# Designing an antibody Fv against gamma-glutamylcyclotransferase

The target is gamma-glutamylcyclotransferase from Paenibacillus.

Target sequence: MISVFVYGTLLVGESNHYVVEPYLLSVTTGAVRGSLYQVGDYPALALPAEPDDERIVIGEWLKVTEEGLSAMDILEDYYGPGQTNEYERVWIRDRNGLHEGWVYIWTDVSGLTEITSGSWKAR

Starting Fv, with VH and VL each numbered sequentially: VH: QITLKESGPTLVKPTQTLTLTCTFSGFSLSARGEFVSWIRQPPGKALEWLASINRNDNKFYNPSLKSRLTVTKDTSKNQVVLTMTNMDPVDTATYYCARLVLLRIDYWGQGTLVTVSS VL: DIQMTQSPSSLSTSVGDRVTITCRASQDIYKLLAWYQQKPGKAPKLLIYDASKLQSGVASRFSGSGSGTDFTFTISSLQPEDVATYFCQQGYEILLTFGQGTKLEIK

In silico complex, binder last:
């Protein structure tokens, strides 16, 4: 059982949710520290740059099988540590302290438009 | 109606370079998690994966053949091209292009038999 | 890389019989296994993915099971049109590997 924080096209009701649905064990709403950016038809999350960066990204904690994590990795063009990846997969904690797990991020969001609501659904 | 079709020479001499073109329709290699892959099958033998390429130009090669393989794409023509150098009679096989989605193959081309002999 | 070993390499049986083919991975691949059918002179066709999920348009007599390293493909009642070679394929690594195939014939 693997926890993954999602915030874009993998959210329940969003365009790529069908990719993870067969492997999905549970869904819980959540929020993490970070900032959200538009990458064409999908978003990217950047981790806080400074300790006092209080911006929040709204999303969902998905509990999935190992097959579900594999499907999400392929969707996000993540092929492992040190590979040429579009998204990097890192460990993160919910603001509420009750959830932790994987999240897909961009390490460089230079030149991208911020989604200032912190919510893909509310963009 | 997703289709893929292989084109190129059917007879190649030893040491020559093989160039095969996959022309596909019904998709444009623009979706996340989607690849075009090349797989070959020697007569009466197992399938062997050669290479894959995705929309972001990520390229993956069979490690045992990597020094001989190049895969490229032309998205304006819906084409993927495989180049394989220094052909040998043991490379005689049917060569397929295929659509790979989430690491399984849902559509295959008809294949093209390439014979390598003097 | 991940080696895939199928057994048996060939099988001859009668219409209406239950057919079982096995595939073993050299390491844990969870349920990330596909089964393909290849009729003589044709390209393979996807039958089953994720070890047990039936591809759309595939007859319900085909099924699969297993996880980890040991996988089974079953035809519940063999039909004449099922004469083919069957291959497993791991979908755990981008570096795809296939089983060597099982040739199925009717007596």
């Amino acid at each position: 059982m693997i926890s993954v924080f999602v915030y874009g096209t993998l959210l329940v009701g969003e365009s790529n949710h069908y990719v993870v649905e067969p492997y999905l064990l549970s869904v819980t709403t959540g929020a993490v520290r970070g900032s959200l950016y538009q990458v064409g038809d999908y978003p990217a999350l950047a981790l806080p740059a400074e300790p006092d960066d209080e911006r929040i990204v709204i999303g969902e904690w998905l509990k999935v099988t190992e097959e579900g994590l594999s499907a999400m990795d392929i969707l996000e063009d993540y092929y492992g540590p040190g590979q040429t990846n579009e998204y990097e997969r890192v460990w993160i904690r919910d603001r509420n302290g009750l959830h932790e797990g994987w999240v897909y991020i961009w390490t460089d969001v230079s030149g991208l438009t911020e989604i200032t609501s912190g919510s893909w659904k509310a963009r | 109606q997703i289709t893929l079709k292989e084109s190129g020479p059917t007879l190649v001499k030893p040491t020559q370079t093989l160039t095969l073109t996959c022309t596909f329709s019904g998709f444009s290699l623009s979706a996340r998690g989607e690849f075009v892959s090349w797989i070959r099958q020697p007569p009466g033998k197992a399938l062997e994966w050669l290479a894959s390429i995705n929309r972001n130009d990520n390229k993956f090669y069979n490690p045992s053949l990597k020094s001989r393989l190049t895969v490229t794409k032309d998205t304006s023509k819906n084409q993927v091209v495989l180049t394989m150098t220094n052909m040998d009679p043991v490379d005689t096989a049917t060569y397929y292009c295929a659509r790979l989605v989430l690491l399984r193959i849902d559509y295959w081309g008809q294949g093209t038999l390439v014979t390598v002999s003097s | 890389d991940i080696q895939m070993t199928q057994s048996p390499s060939s099988l001859s049986t009668s219409v209406g019989d239950r057919v079982t083919i096995t595939c073993r991975a050299s390491q844990d691949i969870y349920k990330l296994l596909a089964w393909y059918q290849q009729k003589p002179g044709k390209a393979p066709k996807l039958l089953i993915y994720d070890a047990s999920k039936l591809q759309s348009g595939v007859a319900s007599r085909f099924s699969g099971s297993g996880s980890g390293t040991d996988f089974t493909f079953t035809i519940s009642s063999l039909q004449p049109e099922d004469v083919a070679t069957y291959f497993c394929q791991q979908g755990y690594e981008i570096l795809l590997t296939f089983g060597q195939g099982t040739k199925l014939e009717i007596k």

All structures and binding effects described here are computed predictions, not measurements.

## The surface around target Y79 and I74

Q: In the starting design, VH F60 rests against target Y79, VL L32 against target E67, and VL D50 hydrogen-bonds to target Y23. Is predicted binding preserved, improved or reduced by VH F60N + VL L32I + VL D50G?

A: Greatly reduced. No reliable pose emerges. Losing both an aromatic ring and a hydrogen-bonding side chain may explain why.

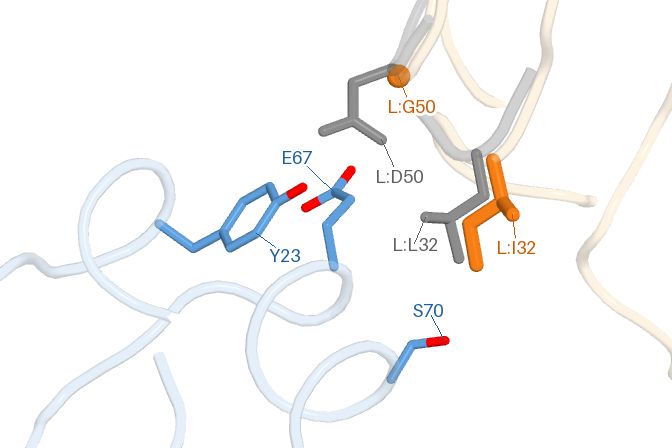
VL L32I + VL D50G, overlaid on the earlier pose near target Y23, E67 and S70, with old side chains gray, new ones orange and target residues blue. Throughout, dashed lines are the polar contacts of just the one model drawn; a bond that most other predictions lack is treated as absent in the text.

Q: VH R32 forms a salt bridge with target E76, hydrogen-bonds to T9 and the L75 backbone, and lies against Y42 and L75. VH L103 touches target I74. In what direction, if any, does VH R32T + VH L103V move predicted binding?

A: Sharply downward. The Fv cannot be placed with confidence. Threonine lacks arginine's reach and charge, a likely cost, though the shorter valine may contribute.

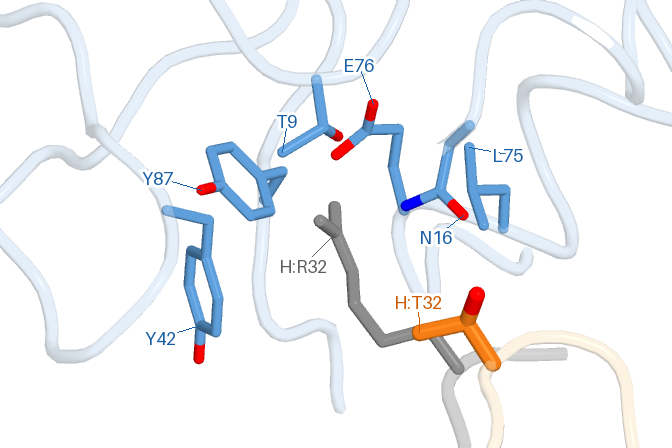
VH R32T near target T9, Y42, L75 and E76.

Q: VH N58 grazes target D77, Y79 and T84, while VH F60 meets target Y79 and VL D50 meets target Y23. Say we introduce VH N58H + VH F60I + VL D50V. Gain, loss or no real change?

A: A large predicted loss. VH H58 reaches target Y79, but VH I60 makes no lasting contact and VH N54 loses its hydrogen bond to that tyrosine. VL V50 touches target Y23 without hydrogen bonding. Both tyrosines appear less well held.

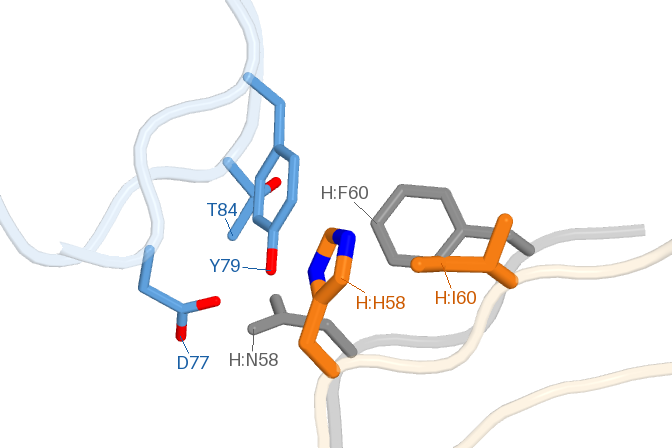
VH N58H + VH F60I beside target D77, Y79 and T84.

Q: VH F35 leans on target Y79, and VL Y30 on target E66. Does VH F35Y + VL Y30D preserve, improve or reduce modelled binding?

A: It reduces it greatly, leaving no dependable pose. The aspartate may be repelled by target E66 and E67, and the added hydroxyl may fit poorly.

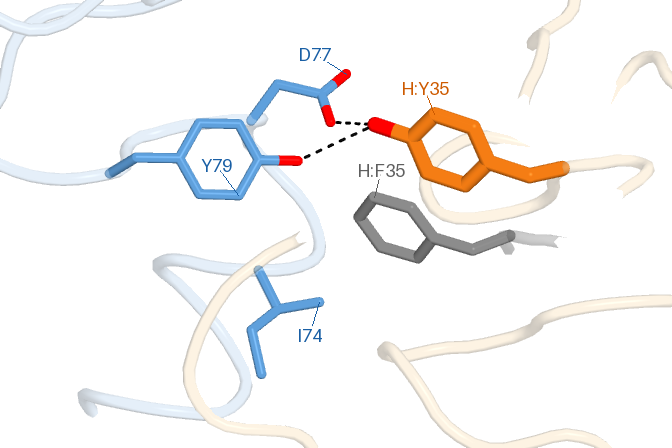
VH F35Y with target I74, D77 and Y79.

Q: VH F35 contacts target Y79, VH L102 sits against target V19 and I74, and VH I105 has no stable contact. Which way, if any, does VH F35R + VH L102D + VH I105H move predicted binding?

A: Far downward. The new contacts are uncertain, but aspartate would face hydrophobic side chains that offer nothing to offset burying its charge.

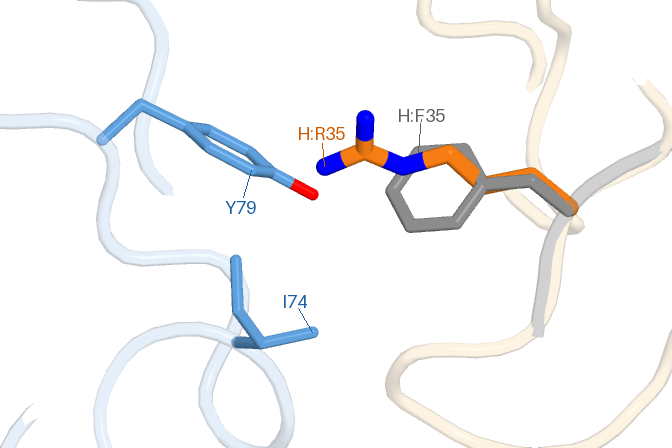
VH F35R, overlaid on the earlier pose near target I74 and Y79.

Q: VH F35, VH L103 and VL Y30 touch target Y79, I74 and E66, respectively. Suppose we make VH F35I + VH L103S + VL Y30R. Gain, loss or no real change?

A: A large predicted loss, with no trustworthy pose. Arginine might suit the acidic surface, but the mutations together remove aromatic and hydrophobic bulk that probably supports packing. The starting design remains the running best.

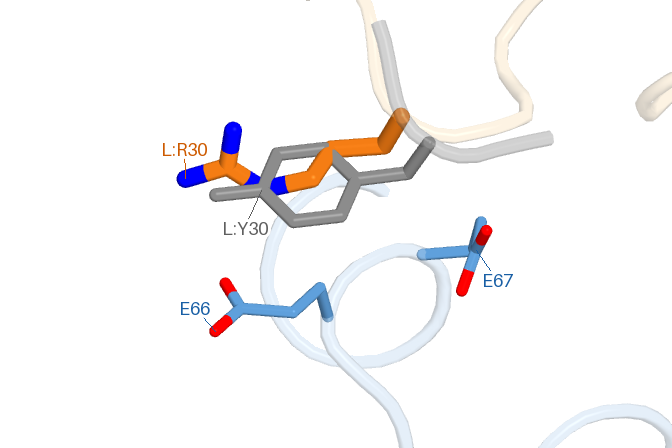
VL Y30R beside target E66 and E67.

## The VH loops, from target T84 to Y18

Q: VH N58 only brushes target D77, Y79 and T84, and VH L102 contacts target V19 and I74. Is predicted binding preserved, improved or reduced after VH N58K + VH L102I?

A: Improved, and both mutations enter the running best. VH K58 lies along target Y79 and hydrogen-bonds to the T84 backbone, while VH I102 adds target A71 to its neighbours. Lysine's reach, isoleucine's shape or both apparently outweigh what is lost: VH F35 packing and VH N54 bonding to target Y79, and the VH R32 bond to the target L75 backbone.

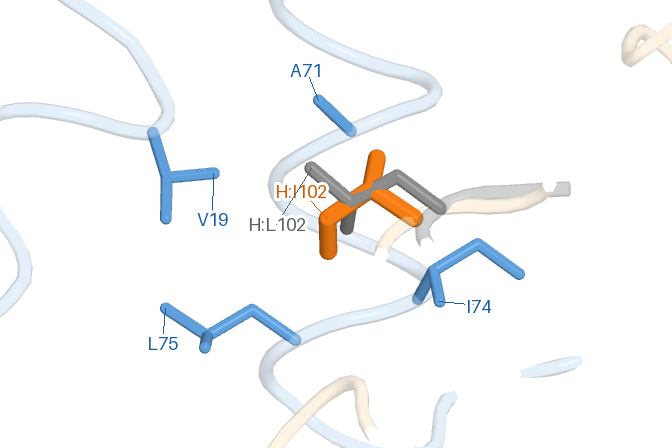
VH L102I among target V19, A71, I74 and L75.

Q: VH K58 now engages target Y79 and T84, and VL L32 touches target E67. In what direction, if any, does VH K58Y + VL L32H move computed binding?

A: Downward. VH Y58 spreads over target D77, Y79, T84 and N85 and bonds to the E86 backbone. VL H32 stays against target E67 and bonds to S70. These richer contacts do not explain the decline.

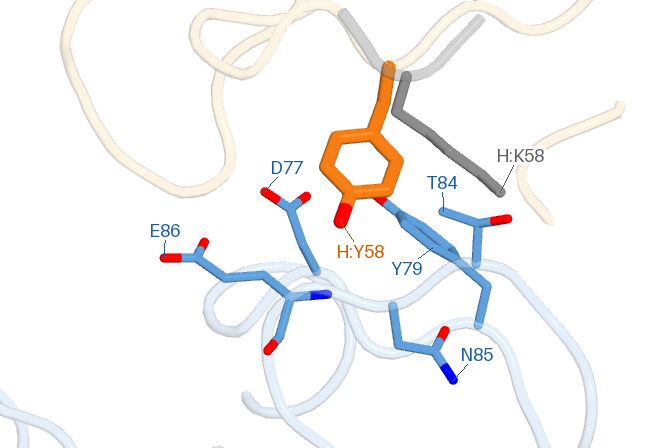
VH K58Y with target D77, Y79, T84, N85 and E86.

Q: VH G33 skims target I74 and L75, VH F35 skims target I74 and Y79, and VH I102 rests on target V19, A71 and I74. Say we introduce VH G33K + VH F35Y + VH I102N. Gain, loss or no real change?

A: A large predicted loss. No convincing pose forms, plausibly because charged and polar groups now face a hydrophobic patch.

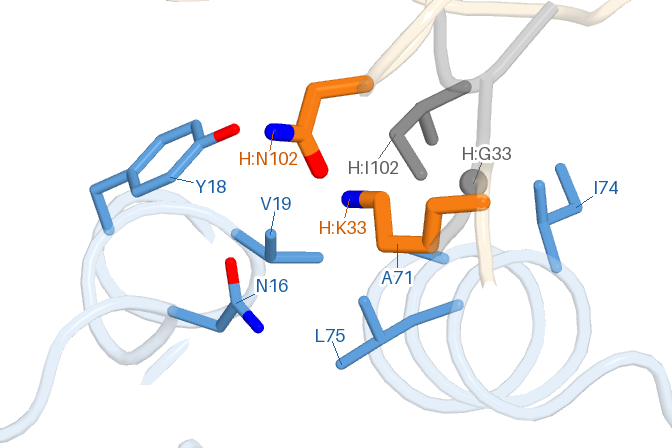
VH G33K + VH I102N near target V19, A71, I74 and L75.

Q: VH R32 engages target T9, Y42, L75 and E76, while VH K58 holds target Y79 and T84. Is modelled binding preserved, improved or reduced by VH R32K + VH K58N?

A: Reduced. VH K32 keeps the salt bridge and packing but loses the hydrogen bond to target T9, and VH N58 returns to glancing contact. Either could be responsible, despite new packing between VH I102 and target L75.

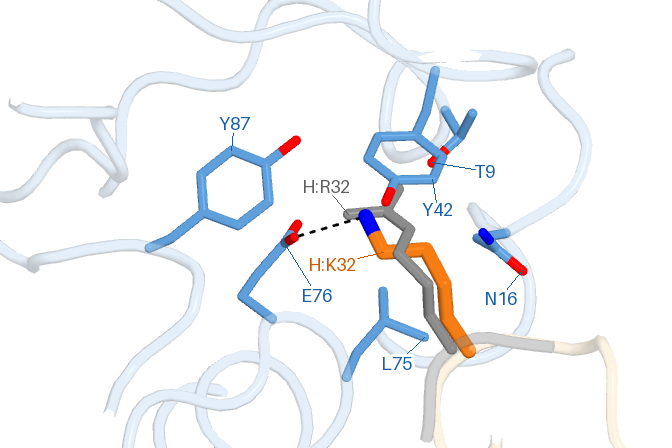
VH R32K near target T9, Y42, L75 and E76.

Q: Neither VH L100 nor VH V101 touches the target consistently. Which way, if any, does VH L100K + VH V101Y move predicted binding?

A: Upward, and both are carried forward. VH Y101 packs against target Y18 and hydrogen-bonds to it. This is the likelier source of the gain, although VH K100, still without a steady contact, could act indirectly.

Elsewhere, VH N54 regains its bond to target Y79, and VH I102 meets target L75. VH F35 takes over packing on target I74 from VH I102 and L103, while VH R55 loses packing against target Y42.

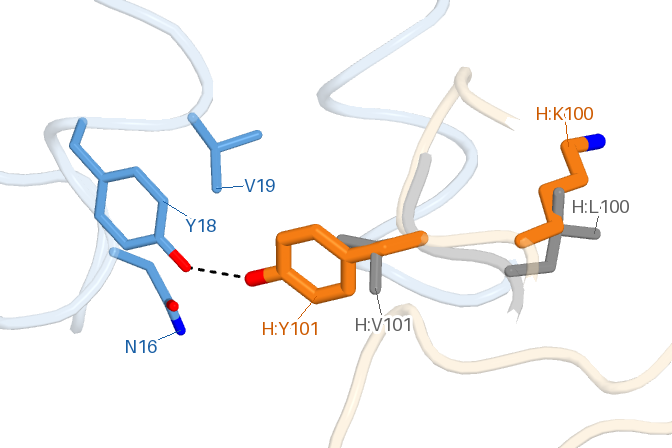
VH L100K + VH V101Y near target N16, Y18 and V19.

## The hydrophobic patch and its rim

Q: VH F35 contacts target I74 and Y79, VH Y101 pairs with target Y18, and VH I102 covers target V19, A71 and L75. Suppose we make VH F35H + VH Y101V + VH I102G. Gain, loss or no real change?

A: A large predicted loss. VH H35 bonds to target D77, but VH V101 lets go of target Y18 and VH G102 scarcely reaches target I74. The pose shifts, creating some contacts but breaking hydrogen bonds to target T9, Y42 and Y79. Bulk in CDR-H3 probably helps seat the Fv.

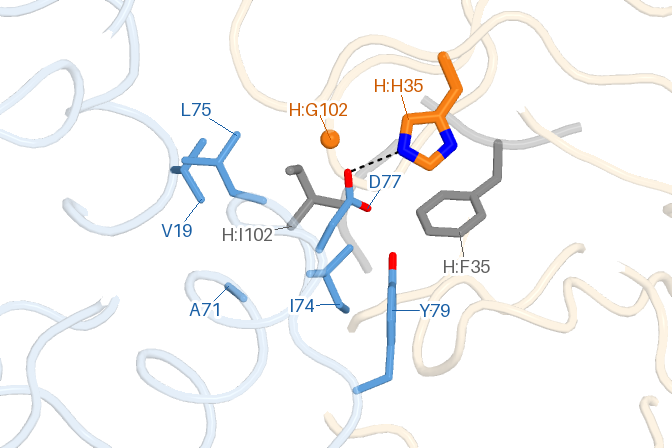
VH F35H + VH I102G with target V19, A71, I74, L75, D77 and Y79.

Q: VL K53 grazes target P22 and Y23, while VH E34 and VL G91 have no stable target contact. Is predicted binding preserved, improved or reduced by VH E34M + VL K53R + VL G91A?

A: Improved, and all three join the running best. VL R53 hydrogen-bonds to the backbone of target P22, perhaps thanks to its longer reach. VH M34 and VL A91 make no steady contact, but may influence loop shape.

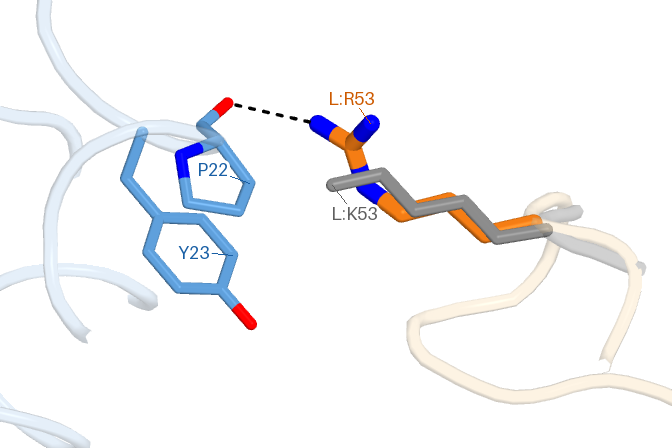
VL K53R beside target P22 and Y23.

Q: VH K58 and F60 lie against target Y79, with the lysine also bonding to the target T84 backbone. VL I94 brushes target I74 and Y79. In what direction, if any, does VH K58S + VH F60W + VL I94E move computed binding?

A: Downward. VH W60 and VL E94 both contact target Y79, VH R55 gains a salt bridge to target D77, and VH L103 trades target S70 for I74. However, VH S58 loses the backbone bond. That loss, or added negative charge near an acidic loop, may outweigh the new contacts.

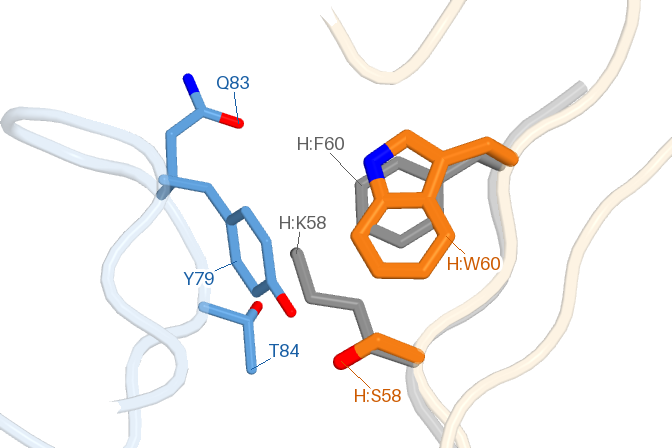
VH K58S + VH F60W near target Y79, Q83 and T84.

## The whole interface

The overall best design carries VH E34M + N58K + L100K + V101Y + L102I and VL K53R + G91A. It is predicted to bind far better than the start, with a confidently modelled interface.

Final sequence: VH: QITLKESGPTLVKPTQTLTLTCTFSGFSLSARGMFVSWIRQPPGKALEWLASINRNDKKFYNPSLKSRLTVTKDTSKNQVVLTMTNMDPVDTATYYCARKYILRIDYWGQGTLVTVSS VL: DIQMTQSPSSLSTSVGDRVTITCRASQDIYKLLAWYQQKPGKAPKLLIYDASRLQSGVASRFSGSGSGTDFTFTISSLQPEDVATYFCQQAYEILLTFGQGTKLEIK

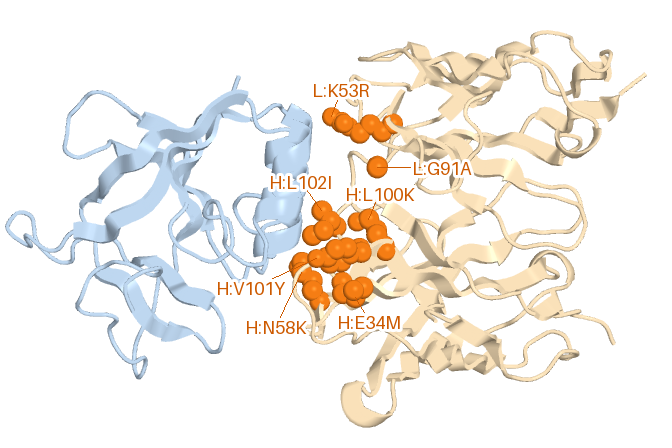
The final complex, with the target pale blue, the binder pale orange and side chains that differ from the start as orange spheres.

The predictions favor hydrophobic side chains against target V19, A71, I74 and L75, supplied by VH F35, I102 and L103. Beside them, VH Y101 offers target Y18 a ring and a hydrogen bond, while VH F60 and the long VH K58 flank target Y79.

The acidic surface suits positive charges and hydrogen-bond donors: VH R32 for target E76, and VH N54, R55 and N56 for target D77 and E86. VL Y30, K31 and L32 cover target E66 and E67, while VL D50 and R53 hydrogen-bond to target Y23 and the P22 backbone.

The predictions argue against polar or tiny residues at VH 102, shorter side chains at VH 32 and 103, replacing VH F35 or K58, and adding acids near the target's own. Because every design combines mutations, these preferences for individual positions remain inferences.